# Reading an antibody interface against a Slackia Rrf2 protein

The starting design is an antibody Fv, a pair of heavy and light variable domains, and it has no settled way of sitting on its target, an Rrf2 family protein from Slackia. Nothing here is measured: every structure and outcome comes from a structure prediction model.

Target sequence: MQISTRFTLAVHSLLYIVRFSGDCRVTSKRVAASTGANPVVIRRLFCQLKDAGIIMVEPGVGGASVVKNYDEVTLLDVFRAVESTESNLFAFHDSPNSDCPIGGAIHKILDGELEAAQRALENRLRQTTLQDLLGRLPS

Starting design: VH: QVQLVQSGAEVKKPGASVKVSCKASGYTFTSYFIHWVRQAPGQGLEWMGYIQPAIGYAKYNEKFKGKATMTSDTSASTAYMELSSLRSDDTAVYYCARVRPGRVPMDYWGQGTTVTVSS VL: DIVMTQSPSTLSASVGDRVTITCKASQSIDKDLAWYQQKPGKAPKLLISDADTLQSGVPSRFSGSGSGTEFTLTISSLQPDDFATYFCQQPYRTPYTFGQGTKLEIK

Predicted structure:
């Protein structure tokens, strides 16, 4: 399965929440306007980020705020919050023929390489924090 | 316990500048905003703007653009407001106040800093 | 800018009285309204957020209500400690604005 746009929408949403929470109550509607995404999608992302303990959403009025320290929120934390743990770089083809010497061996041959590639992705995402990205925003 | 401690009173002549400090303690400084509010003698409260210490971003009430400069030093957990080209109508008490992101009222206030501008 | 108008400007009352202070916004601010108490020579103190949510440590005789454009602060039975100036404030959008204040004086 491909990595979706949910990750970049989630990061965009977090940066918006941090940047504009001093100006107004930051609702999913306001964030949707910035991202160009449907408010329904942004509300789902808010739920996932809340469930992961990254944001809180005020009951009733619906304003969002980031509740974790910004230097403790890695891009990997955001990735795991909004993508399933089964979101891999590479999809594996279904039902290789186990009666074939190649089909019977293909998982044993490739699984380690795909796992290493996946780990490399995750290690890179672990290195960048929300604080790092906030520091790159234009003044 | 949350505390905002401001620098002491200042007496200045017109044309001078002043830098007021607001030292925060009892909470994670970079997780909150610091807002500045002024109160001229016998007058109400007037919002001047804020600093967001996490990213060094300041937003100003248009009335105070060019007059006020808001900064912070995250290593010292301190916010600053500098007022330039002081005039007698800048005489006021200046407060800093903490604002939680997404919960926008000012929940803790500094004790205020009196700035007097006299000719 | 959102204009906040308080009434009355001054209110004289006795200990034990019930008092109401009104705040009107020039446009809808939903329930994004705060009330502050200020005593002479002191910083303002937050009493109520979100129009009706009492802050921790604030006596239960204080209450707030309203939404949209009209809001009230009620003190059900005045105590000597309640004589002060009261401000409403909208944190709905920048620039944040305050009402002009209501001075509550002992009769």
């Amino acid at each position: 399965m491909q990595i979706s746009t949910r990750f970049t929408l989630a990061v965009h949403s977090l940066l918006y929440i941090v940047r504009f929470s001093g100006d107004c109550r930051v609702t999913s509607k306001r964030v949707a306007a910035s991202t160009g995404a449907n408010p329904v999608v942004i509300r789902r992302l808010f739920c996932q980020l809340k469930d992961a303990g990254i944001i809180m959403v005020e009951p009733g009025v619906g304003g969002a705020s980031v509740v974790k320290n910004y230097d403790e929120v890695t891009l990997l934390d955001v990735f795991r919050a909004v993508e399933s743990t089964e979101s891999n770089l590479f999809a594996f083809h279904d039902s290789p023929n186990s009666d074939c010497p190649i089909g019977g061996a293909i998982h044993k041959i490739l699984d380690g390489e795909l796992e290493a590639a996946q780990r490399a992705l995750e290690n890179r995402l672990r290195q960048t924090t929300l604080q790092d990205l906030l520091g790159r925003l234009p003044s | 316990q949350v505390q905002l401690v401001q620098s002491g009173a200042e007496v200045k002549k017109p044309g001078a500048s002043v830098k007021v400090s607001c030292k925060a303690s009892g909470y994670t400084f970079t997780s909150y905003f610091i807002h500045w509010v002024r109160q001229a003698p016998g007058q109400g409260l007037e919002w001047m703007g804020y600093i967001q210490p996490a990213i060094g971003y300041a937003k100003y009430n248009e009335k105070f653009k060019g007059k006020a400069t808001m900064t912070s030093d995250t290593s010292a957990s301190t916010a600053y407001m500098e007022l330039s080209s002081l005039r007698s109508d800048d005489t006021a008490v200046y407060y800093c106040a903490r604002v939680r992101p997404g919960r926008v009222p000012m929940d803790y206030w500094g004790q205020g800093t009196t700035v007097t501008v006299s000719s | 800018d959102i204009v906040m108008t308080q009434s009355p400007s001054t209110l004289s009352a006795s200990v034990g009285d019930r008092v109401t202070i009104t705040c009107k916004a020039s446009q809808s601010i939903d329930k994004d309204l705060a009330w502050y108490q200020q005593k002479p020579g002191k910083a303002p103190k937050l009493l109520i957020s979100d129009a009706d949510t009492l802050q921790s440590g604030v006596p239960s005789r204080f209450s707030g209500s309203g939404s949209g454009t009209e809001f009230t602060l009620t003190i059900s039975s005045l105590q000597p400690d309640d004589f002060a100036t009261y401000f409403c404030q909208q944190p709905y959008r920048t620039p944040y604005t305050f009402g002009q204040g209501t001075k509550l004086e002992i009769k």

HC marks residues of the antibody's heavy chain and LC those of its light chain, numbered sequentially along each chain rather than by an antibody scheme. The CDRs are its binding loops. Each trial makes a mutation in the incumbent, the best design so far, and is judged against it.

## Trial 1: HC Y50D

HC Y50D, in CDR-H2, is disfavored by the calculation. It exchanges a large aromatic side chain for a short, negatively charged one. Neither version can be placed reliably on the target, so no particular contact can be blamed. The starting design remains the incumbent.

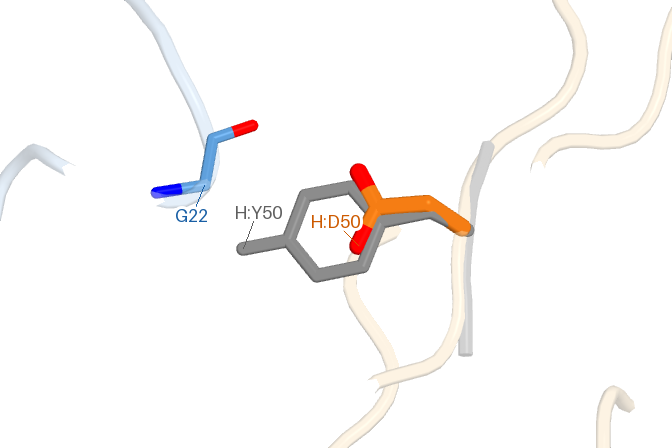
HC Y50D near target G22, with the old binder laid onto the new pose, the old side chain in gray, the new one in orange and the target in blue. Each close-up shows one of several predicted models, with close polar atoms joined by dashes; the text counts only contacts that most of the models share.

## Trial 2: HC Q52D

The calculation disfavors HC Q52D, a little further along CDR-H2. Glutamine can both donate and accept hydrogen bonds, while aspartate is shorter, charged and only an acceptor. With the pose uncertain before and after, it is unclear which difference matters. The glutamine stays.

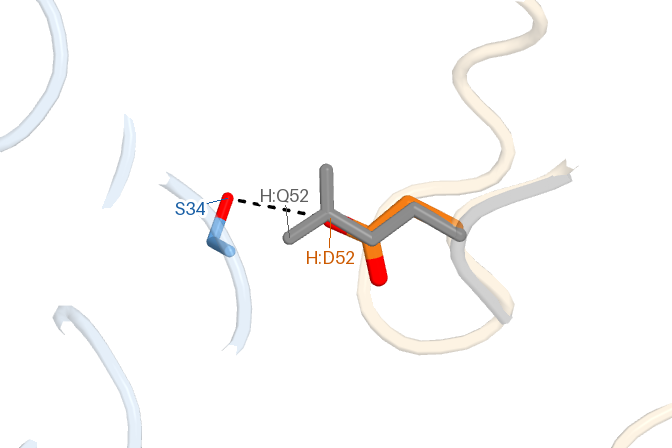
HC Q52D with target S34, the old binder superimposed on the new pose.

## Trial 3: LC T94N

In CDR-L3, LC T94N is disfavored and set aside. Asparagine keeps the position polar but replaces threonine's branched, hydroxyl-bearing side chain with an amide. The antibody still has no dependable placement from which to read a cause.

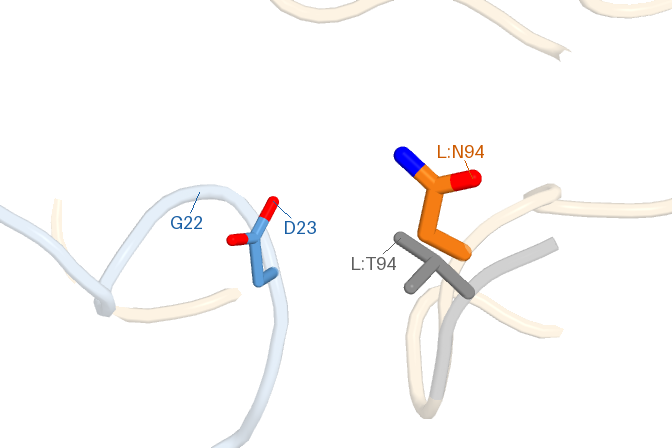
LC T94N alongside target G22 and D23.

## Trial 4: LC T94H

LC T94H also fares worse than the incumbent in the calculation. Histidine brings a bulkier ring with its own hydrogen-bonding options, yet the complex stays ill defined. Both replacements tried here lose to threonine, which may suggest that a compact side chain suits the loop, though there are no trustworthy contacts to confirm it.

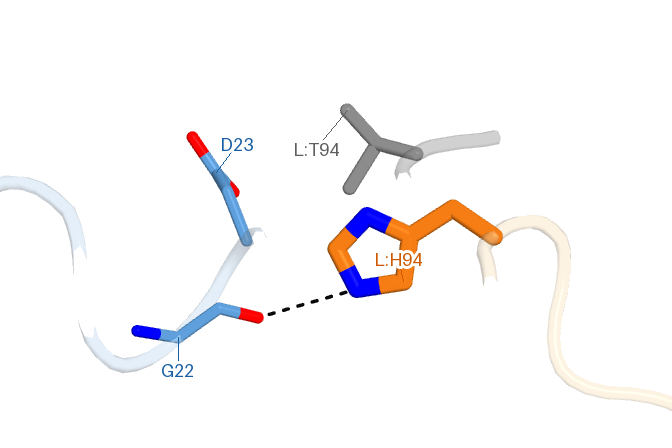
LC T94H, shown with target G22 and D23.

## Trial 5: LC D32P

LC D32P puts a proline into CDR-L1, and the calculation comes out against it. The mutation removes a negative charge and a backbone NH while restricting the shapes the loop can take. Any of these could be costly, but the poses are too uncertain to tell. Aspartate is retained.

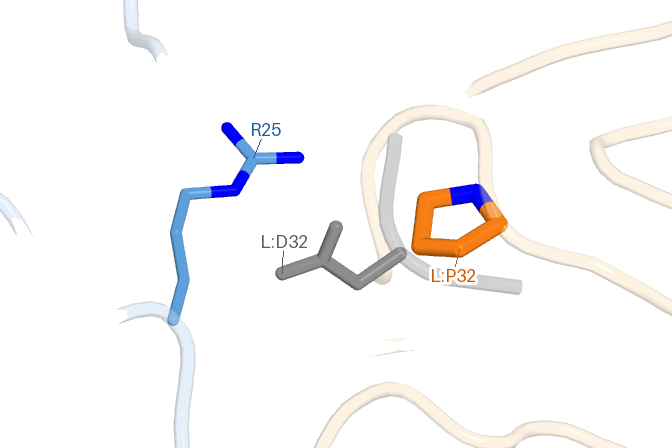
LC D32P with target R25.

## Trial 6: HC Q52R

HC Q52R is neither favored nor disfavored to any clear degree. Arginine is long and flexible and, like glutamine, can donate hydrogen bonds, which may be why it is tolerated where aspartate is not. It does not settle the antibody on the target, however, and the incumbent is unchanged.

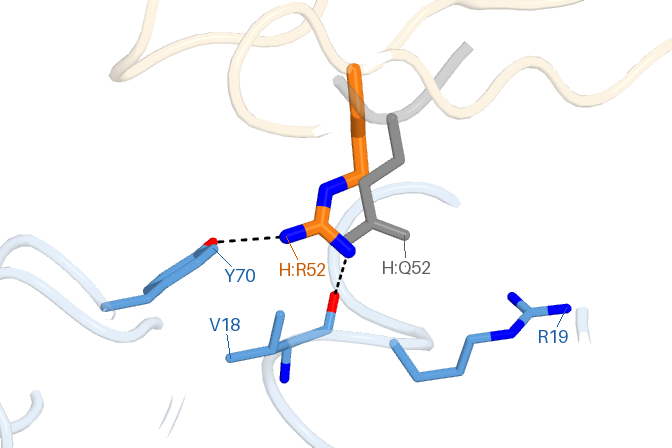
HC Q52R with target V18, R19 and Y70.

## Trial 7: LC Y92T

The calculation disfavors LC Y92T in CDR-L3. Threonine keeps a hydroxyl but gives up tyrosine's broad ring. Lost packing surface is a possible cause, although neither design sits definitely enough to show it. The tyrosine remains.

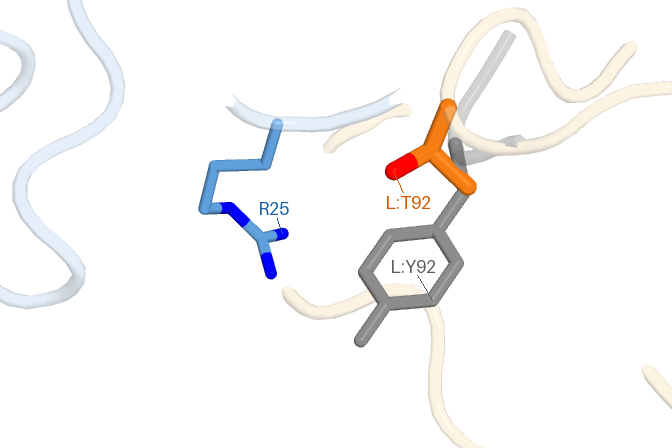
LC Y92T with target R25, the old binder overlaid on the new pose.

## Trial 8: LC Y96F

LC Y96F, near the end of CDR-L3, is favored and becomes the incumbent. The antibody now takes up a well-defined pose, in which LC F96 rests against target D23.

The only chemical difference is the loss of tyrosine's hydroxyl. Perhaps that group crowds the site or would be buried without a hydrogen-bonding partner, whereas the plain ring fits. This remains an inference, since the tyrosine has no reliable contacts to compare.

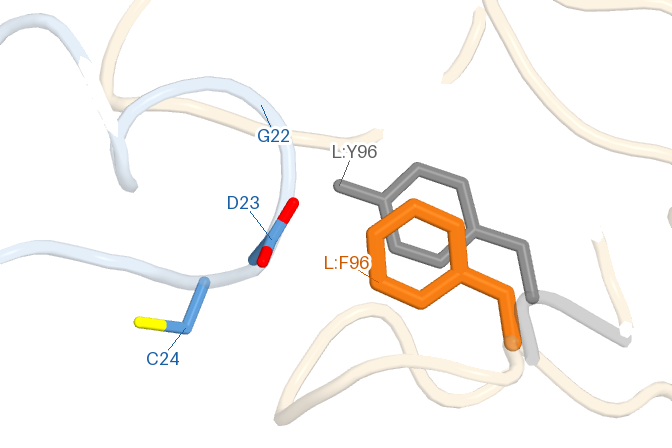
LC Y96F with target G22, D23 and C24.

## Trial 9: HC Y50I

HC Y50I is strongly disfavored. In the incumbent, HC Y50 lies against target G22 and hydrogen bonds to target D23. With isoleucine, the model can no longer place the antibody with confidence. A branched hydrocarbon has no way to make that hydrogen bond and may be a poor neighbor for this polar patch. The mutation is dropped.

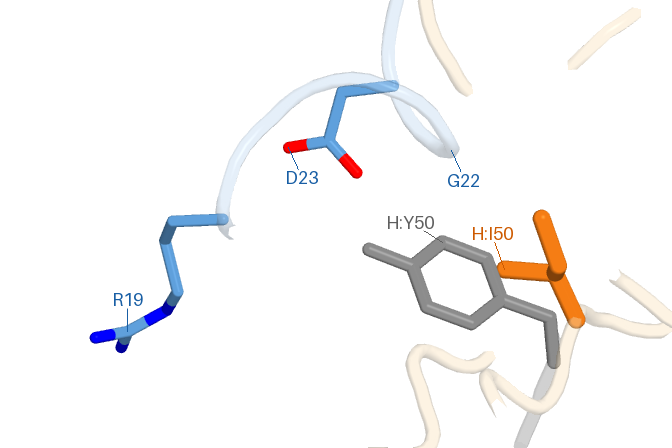
HC Y50I with target R19, G22 and D23.

## Trial 10: HC Q52D

HC Q52D, now tried with LC F96 in place, is heavily disfavored by the calculation. The glutamine only grazes target V18, S21 and Y70, yet with aspartate the whole pose becomes uncertain.

Such light contacts do not explain so large a loss. One possibility is that a carboxylate is costly to pull out of water at this spot, where none of those neighbors offers a countercharge. HC Q52 is kept.

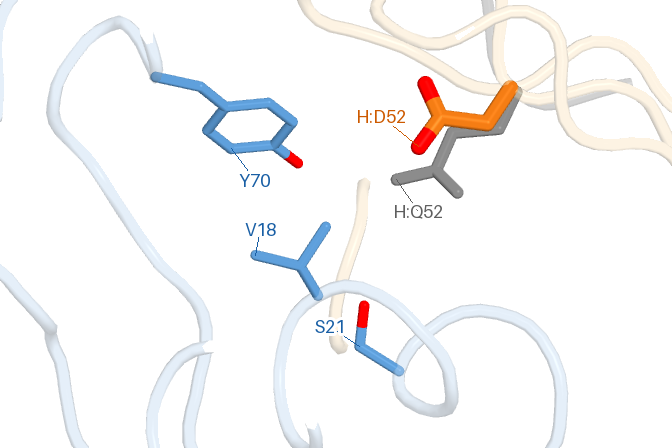
HC Q52D with target V18, S21 and Y70.

## Trial 11: HC Y50D

HC Y50D returns, and on the incumbent carrying LC F96 the calculation favors it. The residue's own contacts do not account for this. Tyrosine's packing against target G22 and its hydrogen bond to target D23 are gone, and the aspartate puts a negative charge close to that same acidic D23.

The gains lie nearby. HC H35 now hydrogen bonds to the backbone of target G22, HC K59 does the same with target R19, and HC Y57 meets target S139. In exchange, HC A54 loses touch with target Y70, and a bond between the backbones of LC T94 and target D23 disappears.

A small polar residue may let the heavy chain settle into a fit that outweighs the repulsion. Shrinking the side chain seems insufficient by itself, given the result with isoleucine. Context matters too, since this mutation is disfavored when the light chain has Y96. HC D50 and LC F96 are carried forward together.

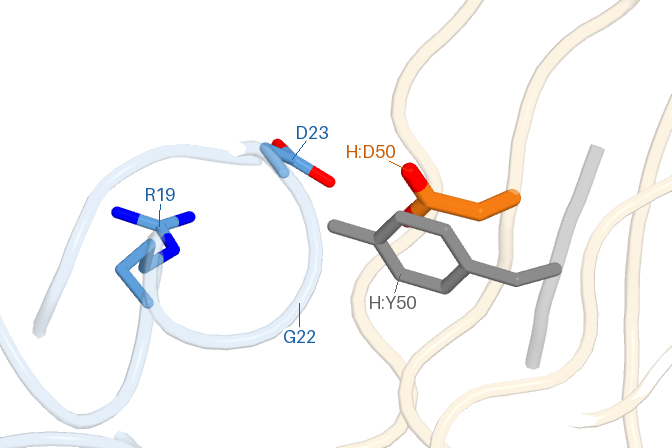
HC Y50D with target R19, G22 and D23.

## Trial 12: HC Q52W

The calculation sharply disfavors HC Q52W. In the current incumbent, HC Q52 packs against target V18 and hydrogen bonds to its backbone, but the tryptophan variant has no dependable pose. The large, rigid indole probably cannot fit where a slender amide reaches the target's main chain. That reading is consistent with the earlier tolerance of flexible arginine. Glutamine again stays.

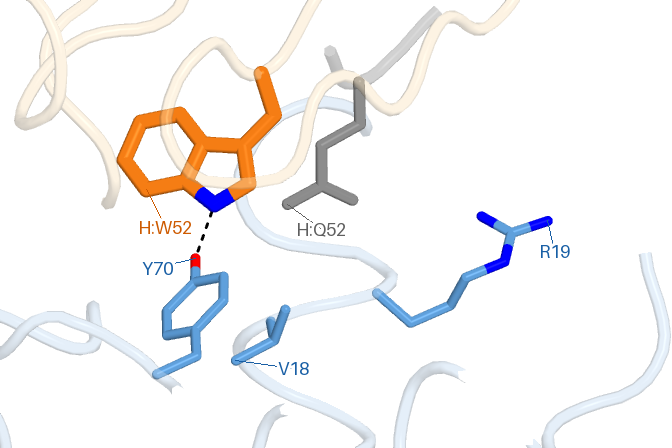
HC Q52W with target V18, R19 and Y70.

## Trial 13: LC F96W

LC F96W is favored by the calculation and joins HC D50 in the new incumbent. Tryptophan preserves phenylalanine's packing against target D23 and adds a hydrogen bond to that residue's backbone. Elsewhere, HC Q52 gains a hydrogen bond to target Y70, while HC V104 loses its contact with target D23.

All three residues seen at LC 96 are aromatic, so the details of the ring appear to matter. Tyrosine has a hydrogen-bond donor at its far tip, phenylalanine has none, and tryptophan carries one on the side of its ring system. The indole NH plausibly sits at the right distance and angle to meet the target's backbone.

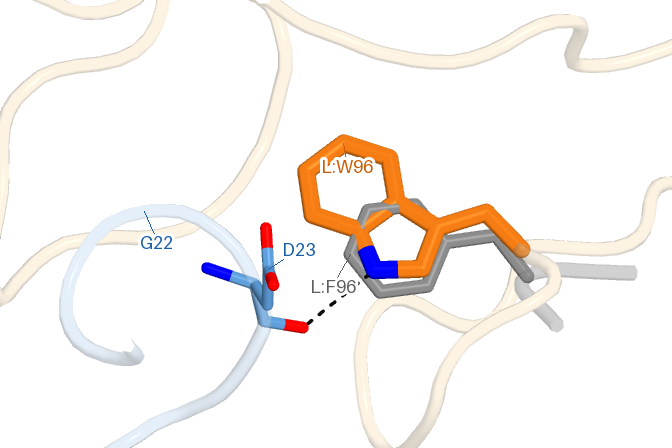
LC F96W with target G22 and D23.

## Trial 14: LC Y92W

LC Y92W leaves the calculation essentially indifferent, so the incumbent stands. Both residues lie against target R30 and hydrogen bond to it through their own backbone, an interaction that needs no particular side chain. Meanwhile, target R25 trades its salt bridge with LC D50 for one with LC D30.

Either ring seems to offer enough surface for the arginine to lean on. The earlier loss with threonine fits a preference for an aromatic residue here, but extra size brings no evident benefit.

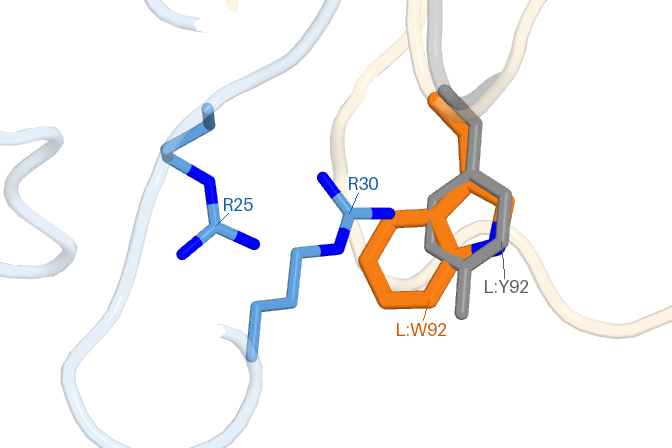
LC Y92W with target R25 and R30.

## Trial 15: HC F33N

HC F33N, in CDR-H1, is disfavored by a wide margin. The phenylalanine covers target S21 and G22, and asparagine replaces that packing with a hydrogen bond to S21.

The effects spread across the heavy chain. HC V99 comes away from target G22, and the bond between the backbones of HC G102 and target S21 is lost. HC Q52 gives up its hydrogen bond to target Y70 and gains one to the backbone of target R19, while HC K59 ends up near the like charge of that arginine.

Serine and glycine are small and leave the main chain exposed, a good surface for a flat ring. The phenylalanine probably helps hold its neighbors in register, which the new hydrogen bond cannot make up for. It is retained.

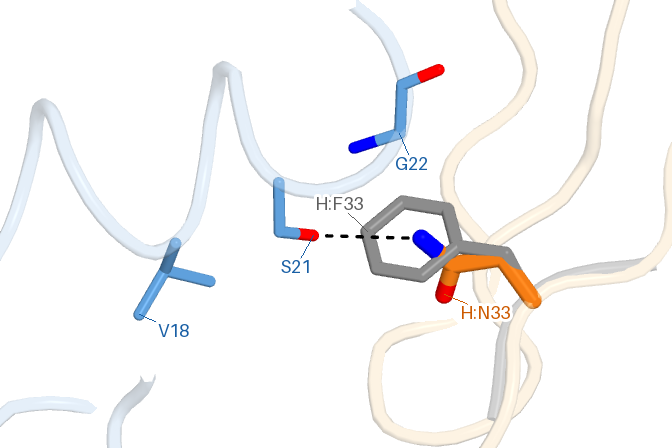
HC F33N with target V18, S21 and G22.

## Trial 16: LC D50E

LC D50E, in CDR-L2, comes out about level with the incumbent. Either acid forms a salt bridge with target R25, and the longer glutamate also reaches target V61. The charge appears to be what counts, with the flexible arginine accommodating either length. The added contact brings no clear advantage, and aspartate stays.

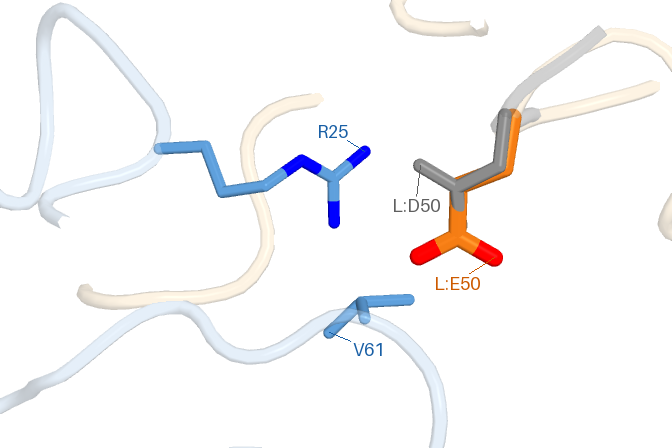
LC D50E with target R25 and V61.

## The resulting design

The best design is the incumbent from trial 13, which differs from the start by HC Y50D/LC Y96W, the tryptophan arriving by way of phenylalanine. The calculation favors it far above the starting design and predicts its interface with confidence.

Final design: VH: QVQLVQSGAEVKKPGASVKVSCKASGYTFTSYFIHWVRQAPGQGLEWMGDIQPAIGYAKYNEKFKGKATMTSDTSASTAYMELSSLRSDDTAVYYCARVRPGRVPMDYWGQGTTVTVSS VL: DIVMTQSPSTLSASVGDRVTITCKASQSIDKDLAWYQQKPGKAPKLLISDADTLQSGVPSRFSGSGSGTEFTLTISSLQPDDFATYFCQQPYRTPWTFGQGTKLEIK

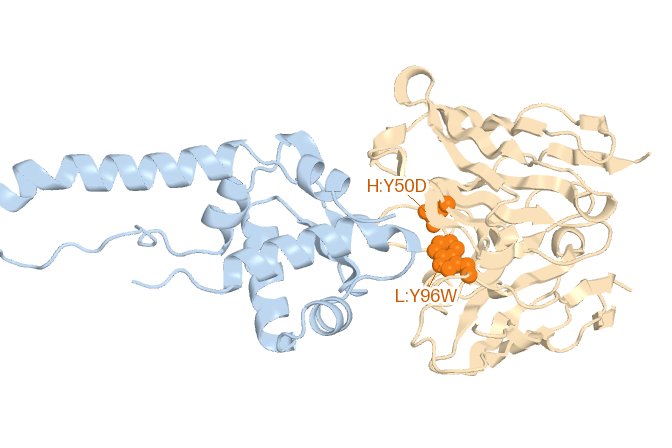
The whole final complex, with the target in pale blue, the binder in pale orange and the side chains that differ from the start as orange spheres.

## What this target wants from a binder

The predictions favor a binder that closes around target V18 to R25, where a helix runs out into a loop, and that hydrogen bonds to the backbone there. Aromatic residues occupy the center: HC F33 covers target S21 and G22, and LC W96 both packs against target D23 and bonds to its main chain. HC Q52, HC K59, HC G102 and HC H35 bond to the backbone of target V18, R19, S21 and G22, respectively. HC 52 is best served by a slender hydrogen-bond donor such as glutamine, which also reaches target Y70. At HC 50, aspartate is favored over tyrosine once LC Y96 has been replaced, apparently through its effect on neighboring contacts.

Around this center, the modelled interface pairs opposite charges: LC D32 and LC D50 with target R25, HC K59 with target D23, and HC R100 with target E58. Either acid serves at LC 50, and either tyrosine or tryptophan at LC 92 against target R30. Further packing comes from HC Y57 against target R19, HC I55 against target Y70 and L134, and HC V99 and V104 against target G22 and C24, though no trial tests these positions.

The predictions argue most strongly against trading the ring at HC 33 for asparagine, placing isoleucine at HC 50, or putting a short acid or a bulky ring at HC 52. On the less certain evidence of the starting design, they also disfavor proline at LC 32, threonine at LC 92, and asparagine or histidine at LC 94. Above all, they favor keeping flat rings and well-placed hydrogen-bond donors against target S21, G22 and D23.